# Engineering an antibody Fv against an MmcQ/YjbR family protein

The binder covers two stretches of strand and loop on an MmcQ/YjbR family DNA-binding protein from Pseudomonadota. One presents a lysine and a tryptophan; the other is a largely nonpolar run of isoleucine, prolines and tyrosine that ends in an arginine. All structures and outcomes described here come from computation, and none has been measured.

Target sequence: MARPRPAPDFEPQRALAAALPGATEDIKWGADLVYSVGGKMFCVFLLEAGRAATCSFKVDDERFLELTGVPGVIPAPYLARAKWVQVGRVHGLAGADLDALVRSSHALVASRLTKKLQRDIGISTGETTRPCRPAAEPGPHGERTVKA

Starting Fv: VH: DVQLQESGPSLVKPSQTLSLTCSVTGDSITNNAWSWIRKFPGNRLEYMGFVFDKGKAYYNPSLKSRISITRDTSKNQYYLDLNSVTTEDTATYYCANLKLNYWGQGTLVTVSA VL: DIVLTQSPATLSVTPGNSVSLSCRASQSIYNLLHWYQQKSHESPRLLIKYINQLESGIPSRFSGSGSGTDFTLSINSVETEDFGMYFCQQNFDLNPTFGGGTKLEIK

Predicted starting complex, target first:
Amino acid sequence: MARPRPAPDFEPQRALAAALPGATEDIKWGADLVYSVGGKMFCVFLLEAGRAATCSFKVDDERFLELTGVPGVIPAPYLARAKWVQVGRVHGLAGADLDALVRSSHALVASRLTKKLQRDIGISTGETTRPCRPAAEPGPHGERTVKA
Amino acid sequence: DVQLQESGPSLVKPSQTLSLTCSVTGDSITNNAWSWIRKFPGNRLEYMGFVFDKGKAYYNPSLKSRISITRDTSKNQYYLDLNSVTTEDTATYYCANLKLNYWGQGTLVTVSA
Amino acid sequence: DIVLTQSPATLSVTPGNSVSLSCRASQSIYNLLHWYQQKSHESPRLLIKYINQLESGIPSRFSGSGSGTDFTLSINSVETEDFGMYFCQQNFDLNPTFGGGTKLEIK
């Protein structure tokens, strides 16, 4: 008999997002699991039947076109102008690459926080203070923060 | 499962505020983001905006100076207020979820002296 | 604003024939293009999302194609229940827009 196939999910990325400095968790919009830093979203999981169906996050402006060319990676609905991407369960990204992108989203969003808040959360000044262009405020399916 | 129903006046005078209610059943309003859309005579659709987490809202830039979308979680309702209406605001108004896959049945509002 | 231009404005067809409806975007919207149907006295109904993904419960005679700025909704063997308005819609940013619509009517 076939045993249950492991569900494709984003649990490693969820656990990563939850552990990043200053990360806070909220459940919004019926099924969206949202991670924020300093009140600004950096990673969003769409839940279907309690399982993450997608993982969405902000990317560097210069990588947006490259990443949205990867199978299973699309511009995030409502957030594409803010350079967010959405990754589906079937995708062409390696797990380690996906983890790096989640870390990068956190850094991009955190770098737009005030220096005082960055210190209060315990975010290092080097890697996380990049001069990124401001994002619009998004939500997971049309919601967003100004800095995302 | 989720159902949305618009209610409010069918006639509003120019310069007044158009106020509509969307009643949501089958789910808690806190579990989604919620939109208003309108359809003008001549069949043009316009997305007006949405309300989400803790009552934050985002509005179509063309309406930003006169629109407000709010919610009341205790009544499981959300609202549209459109100030300073003109006859050009005559339309059928729909409530819908953010993904636009659940819609109310729509309510015609006529703006006329 | 991202403008979606639909053509033709009206399309007359005999039931059983196939049709194609056009939607053109004023800039690339990648695959963030969706199709809605609205019959008289009804609310809009989502048919197709992300260019070519059929929504649950939509008959397989509906299909979508295109990329970037040029998109097509196709209906194979039109049935009498298909007459009504068809709209494309984009959600590239927080200011979604709809096309002007195509009316599908009986010939």

HC and LC mark the binder's heavy and light chains, each numbered sequentially. Initially, HC meets target Lys28, Trp29, Gly30 and Tyr78, while LC covers target Phe64 and the stretch from Ile74 to Arg81. Each mutant is compared with the template, the best design up to that point.

## LC Asn31→Pro

LC Asn31, in CDR-L1, rests against target Ile74. Replacing it with proline is computed to be favorable, and this mutant becomes the template.

The proline reaches both Ile74 and Pro75, although neighboring LC Tyr30 loses its packing against target Phe64 and Pro75. A nonpolar ring probably suits this patch better than an amide does, and it may also steady the loop.

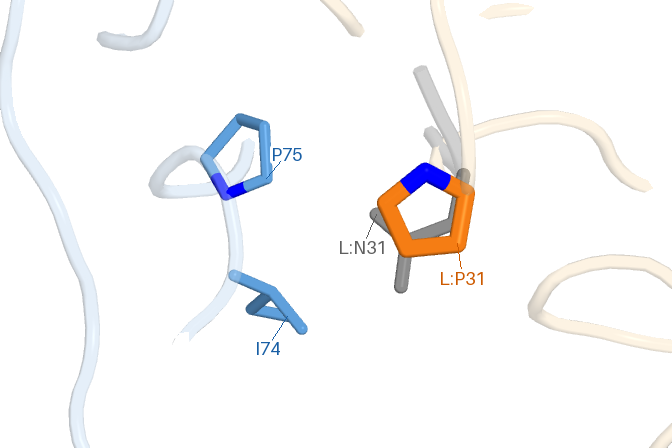
LC Asn31→Pro beside target Ile74 and Pro75, with the old side chain gray, the new one orange and target residues blue. In every panel, a dashed line is a polar contact in that particular model; the text follows the consensus of the predictions, so the two can differ.

## HC Asn32→Gln and HC Lys56→Asn

HC Asn32, in CDR-H1, grazes target Trp29, and HC Lys56, in CDR-H2, has no lasting contact. The paired changes leave predicted binding about level, so the template stays.

The pose shifts and the longer glutamine brushes Gly30 as well as Trp29, while Asn56 makes no lasting contact either. Such light touches presumably add little.

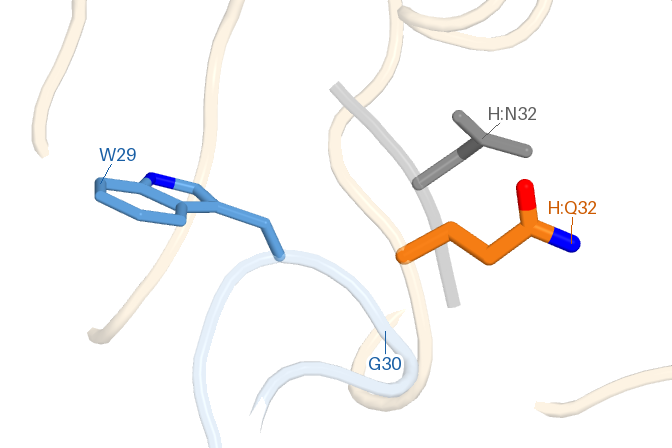
HC Asn32→Gln with target Trp29 and Gly30.

## HC Leu98→Trp and LC Pro31→Tyr

HC Leu98, in CDR-H3, lies against target Tyr78 and hydrogen-bonds to it through the backbone. LC Pro31 covers target Ile74 and Pro75. With aromatic residues at both positions, the modelled interaction gets much weaker, and the mutant is dropped.

No reliable binding pose emerges. Either large ring could crowd an already occupied contact, but their effects cannot be separated.

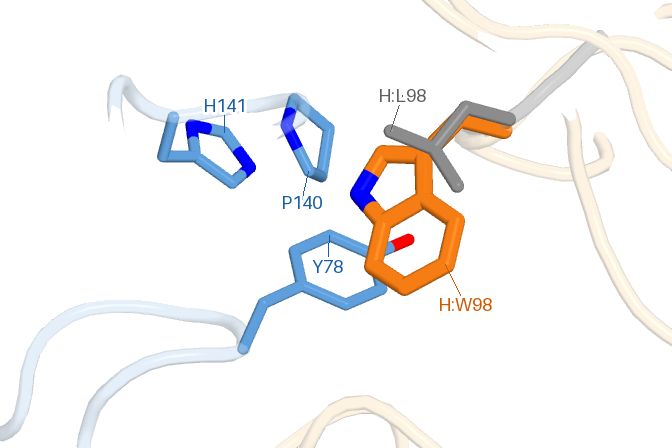
HC Leu98→Trp overlaid on the template's pose, with target Tyr78, Pro140 and His141.

## HC Lys54→Ile

HC Lys54 sits in CDR-H2 without a persistent target contact. Isoleucine is computed to be roughly neutral and is not kept.

It finds no partner either, so its nonpolar surface apparently goes unused. The pose moves, and adjacent HC Asp53 stops packing against target Lys28.

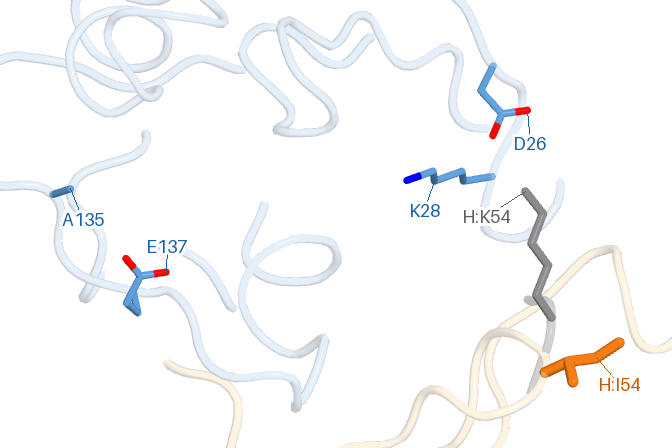
HC Lys54→Ile with target Asp26, Lys28, Ala135 and Glu137.

## LC Tyr30→Phe

In the template, LC Tyr30 only skims target Pro75. Removing its hydroxyl brings no clear predicted gain or loss, and the template stands.

Phenylalanine skims the same residue, while LC Pro31 loses its packing on Pro75. The hydroxyl seems to matter little here.

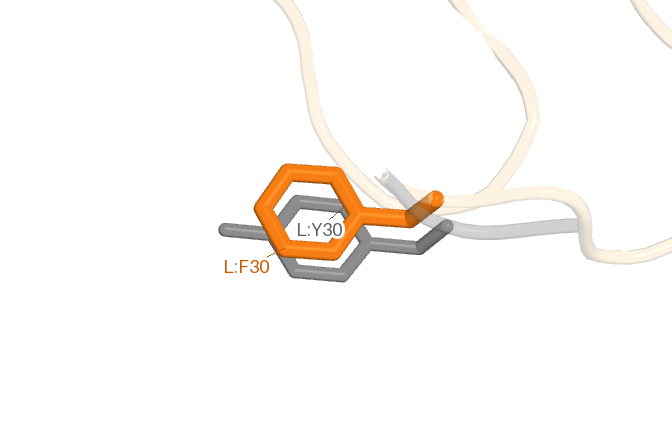
LC Tyr30→Phe, with no target residue near enough to draw.

## HC Thr30→Met

HC Thr30, in CDR-H1, lightly touches target Trp29 and Gly30. The methionine mutant is about as good a predicted binder as the template and is set aside.

Despite its length, methionine keeps no regular contact, suggesting that this position is peripheral.

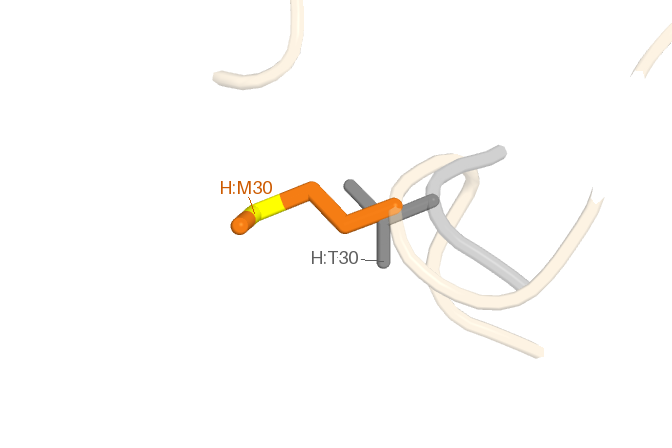
HC Thr30→Met, with no target residue within drawing range.

## HC Phe50→Tyr and LC Asn91→Gln

HC Phe50, in CDR-H2, makes no sustained target contact. LC Asn91, in CDR-L3, packs against target Tyr78, and their backbones share a hydrogen bond. These two small additions produce a large predicted loss, and neither is retained.

The complex has no dependable pose. A longer side chain at LC 91 might disturb the backbone pairing, or the new hydroxyl at HC 50 might unsettle the Fv itself.

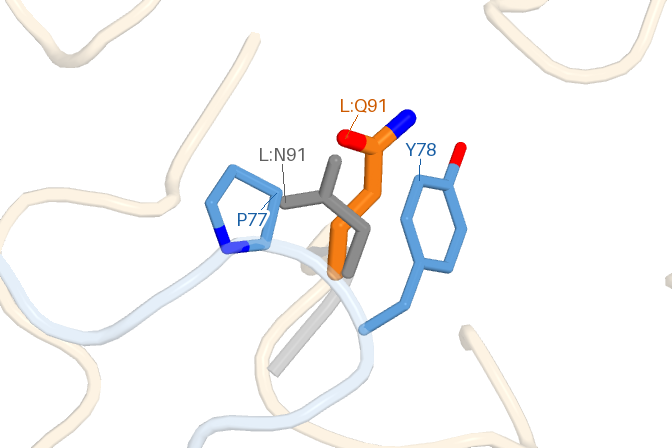
LC Asn91→Gln overlaid on the template's pose, with target Pro77 and Tyr78.

## HC Phe52→Tyr, LC Pro31→Arg, LC Tyr50→Ile and LC Phe92→Ser

HC Phe52 contacts target Trp29 and Gly139. LC Pro31 meets Ile74 and Pro75, LC Tyr50 meets Ile74 and Pro77, and LC Phe92 both packs and forms backbone hydrogen bonds with Ala80 and Arg81. The combination is computed to be strongly unfavorable and is discarded.

The mutant cannot be placed with confidence. Removing two aromatic rings and putting a charge beside a nonpolar patch are plausible causes, though no single change can be blamed.

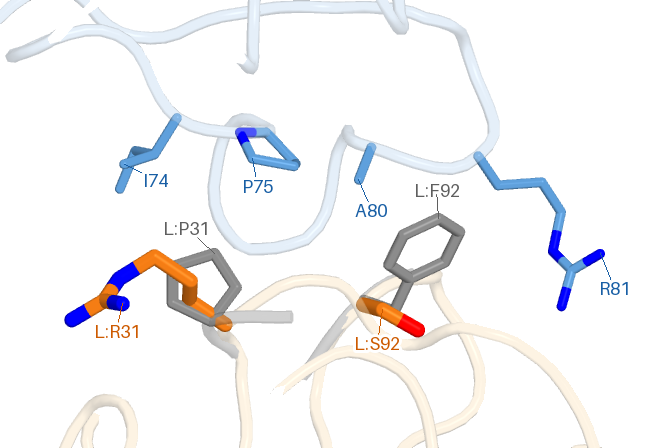
LC Phe92→Ser and LC Pro31→Arg overlaid on the template's pose, with target Ile74, Pro75, Ala80 and Arg81.

## LC Leu32→Val

LC Leu32, in CDR-L1, nestles against target Pro75 and Pro77. The valine mutant is a far poorer predicted binder, so leucine stays.

This change alone leaves the pose uncertain. Valine is also nonpolar, but it is shorter and branches nearer the backbone, so leucine's reach and shape probably matter for fitting against both prolines.

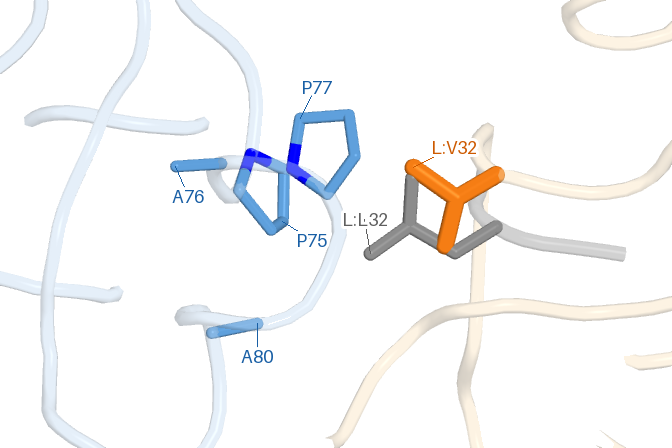
LC Leu32→Val with target Pro75, Ala76, Pro77 and Ala80.

## HC Asn32→Gln, HC Phe52→Tyr, LC Tyr30→Phe and LC Pro96→Leu

HC Asn32 grazes target Trp29, and HC Phe52 lies against Trp29 and Gly139. LC Tyr30 skims target Pro75, while LC Pro96, in CDR-L3, packs against Tyr78. The modelled interaction gets stronger, and all four changes enter the template.

In a shifted pose, Gln32 brushes Trp29 and Gly30, Tyr52 keeps Trp29 but leaves Gly139, and Phe30 still skims Pro75. Leu96 maintains the Tyr78 contact, though HC Leu98 loses its hydrogen bond there. Gln32 and Phe30 appeared earlier in neutral mutants, so a better fit by Tyr52 or Leu96 is plausible, but neither is tested alone.

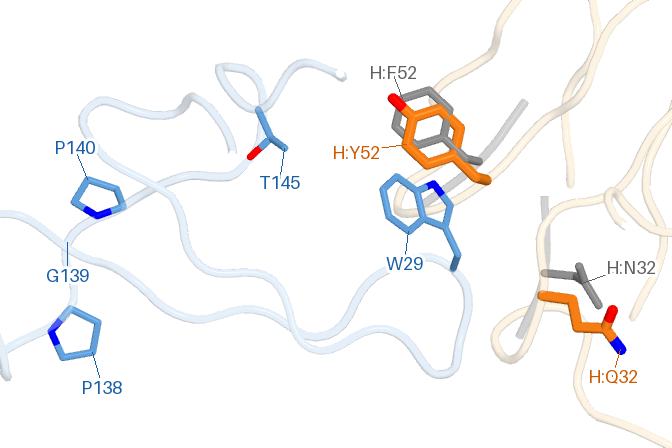
HC Phe52→Tyr and HC Asn32→Gln with target Trp29, Pro138, Gly139, Pro140 and Thr145.

## HC Tyr52→Phe, HC Lys99→Pro, LC Pro31→Leu and LC Leu32→Trp

HC Tyr52 rests on target Trp29, and HC Lys99, in CDR-H3, just reaches Tyr78. LC Pro31 now contacts target Ile74, and LC Leu32 spans Pro75 and Pro77. The result is a steep predicted loss, leaving the template unchanged.

No convincing pose is found. Tryptophan may be too bulky for leucine's place, although the other changes, including a proline that could distort CDR-H3, may contribute.

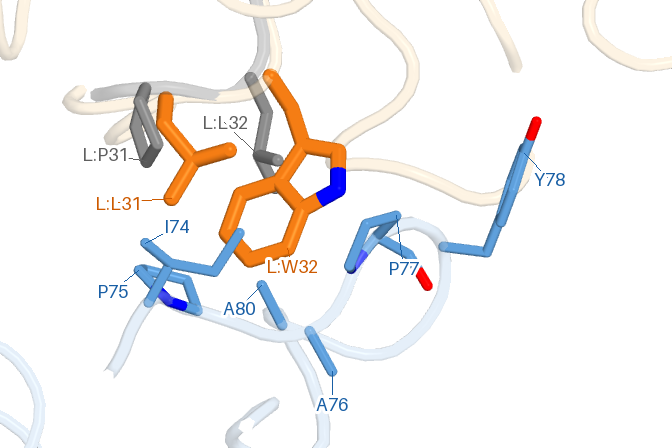
LC Leu32→Trp and LC Pro31→Leu overlaid on the template's pose, with target Ile74 through Tyr78 and Ala80.

## HC Phe50→Leu and LC Leu32→Tyr

HC Phe50 still has no regular target partner, while LC Leu32 sits against target Pro75 and Pro77. This pair is computed to be highly unfavorable and is not carried forward.

The binding mode is again unresolved. Tyrosine may fit poorly against the prolines, but losing the ring at HC 50 could also alter the support for the binding loops.

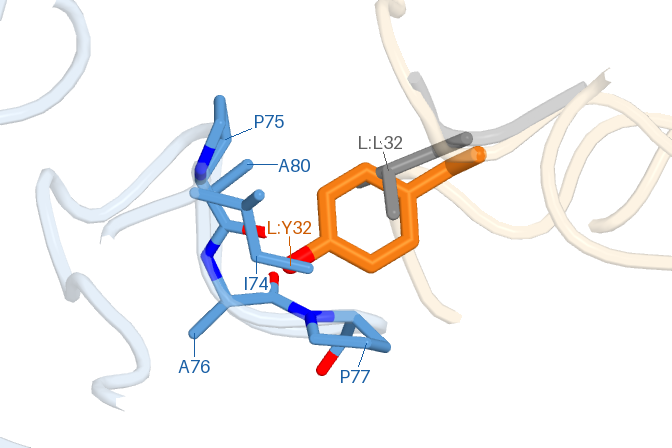
LC Leu32→Tyr overlaid on the template's pose, with target Ile74 through Pro77 and Ala80.

## LC Leu32→Thr and LC Asn91→Leu

LC Leu32 bridges target Pro75 and Pro77, and LC Asn91 holds Tyr78 by packing and a backbone hydrogen bond. With both replaced, the modelled interaction gets far weaker, and the template is kept.

The pose shifts. Thr32 touches Pro77 but loses Pro75, while Leu91 preserves the Tyr78 contacts and adds Pro77. Threonine has valine's shape, so insufficient reach is a likely explanation, although Leu91 may share responsibility.

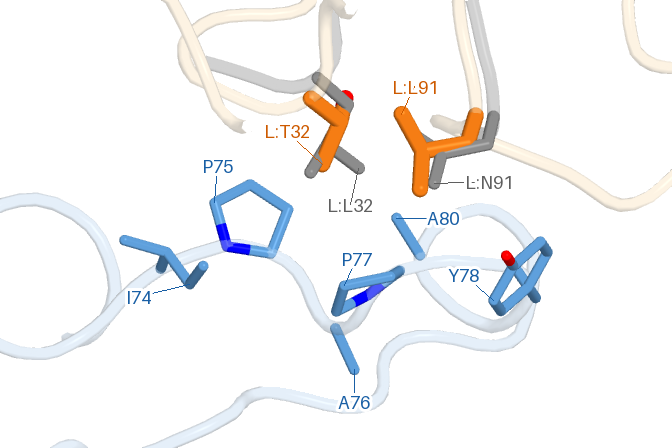
LC Leu32→Thr and LC Asn91→Leu with target Ile74 through Tyr78 and Ala80.

## HC Ala33→Pro and HC Lys56→Asn

HC Ala33, in CDR-H1, makes only glancing contact with target Trp29. In this template, HC Lys56 lies near the like charge of target Lys28. The mutant is a better predicted binder, and both changes are adopted.

Pro33 packs against Trp29, and uncharged Asn56 has no lasting contact. Added nonpolar packing and relief of repulsion may both help. Asn56 appeared earlier in a neutral mutant, but that template showed no such charge pairing.

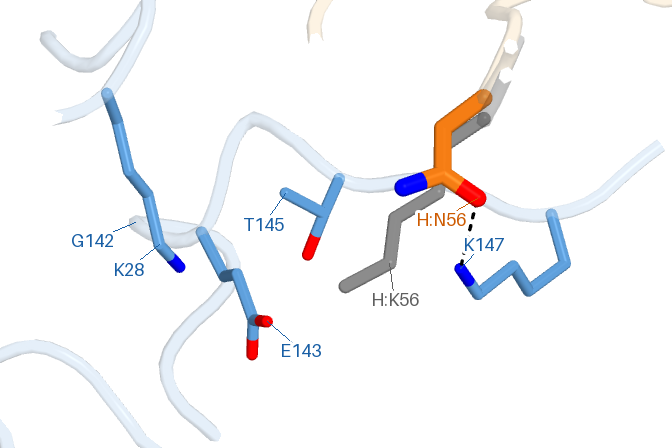
HC Lys56→Asn with target Lys28, Gly142, Glu143, Thr145 and Lys147.

## The resulting design

This last mutant is the best overall, a far better predicted binder than the starting Fv, with a confidently modelled interface. It carries HC Gln32, Pro33, Tyr52 and Asn56, together with LC Phe30, Pro31 and Leu96.

Final Fv: VH: DVQLQESGPSLVKPSQTLSLTCSVTGDSITNQPWSWIRKFPGNRLEYMGFVYDKGNAYYNPSLKSRISITRDTSKNQYYLDLNSVTTEDTATYYCANLKLNYWGQGTLVTVSA VL: DIVLTQSPATLSVTPGNSVSLSCRASQSIFPLLHWYQQKSHESPRLLIKYINQLESGIPSRFSGSGSGTDFTLSINSVETEDFGMYFCQQNFDLNLTFGGGTKLEIK

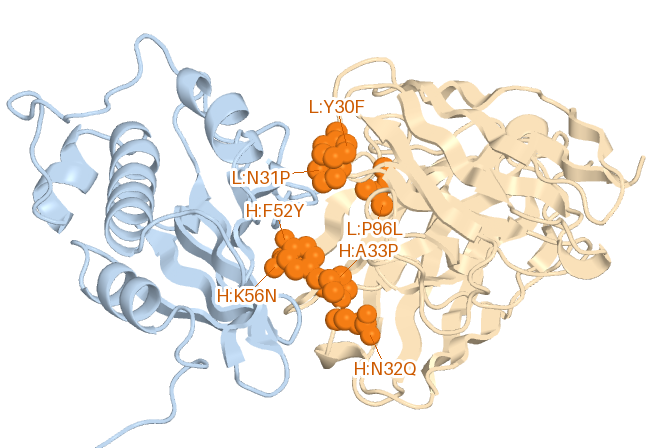
The final complex, with the target pale blue, the binder pale orange and side chains that differ from the start as orange spheres.

## What the target wants from a binder

The predictions favor closely fitted, mostly nonpolar side chains over target Ile74, Pro75 and Pro77: proline at LC 31, leucine at LC 32 and tyrosine at LC 50. Target Tyr78 is surrounded by leucines at HC 98, LC 94 and LC 96, and pairs its backbone with LC Asn91. LC Phe92 adds packing and backbone hydrogen bonds at target Ala80 and Arg81, and acidic LC Asp93 forms a salt bridge with Arg81.

At target Trp29, the favored design packs the rings of HC Pro33 and Tyr52. HC Asp53 hydrogen-bonds to the Trp29 backbone and rests against target Lys28, near which an uncharged HC 56 appears preferable.

The clearest thing to avoid is replacing LC Leu32: every mutant that does so suffers a large predicted loss, though only valine is tested alone. Larger residues at LC 31, LC 91 or HC 98, and substitutions at HC 50, LC 50 or LC 92, also warrant caution, with evidence only from combined changes. The single changes at HC 30, HC 54 and LC 30 make little predicted difference.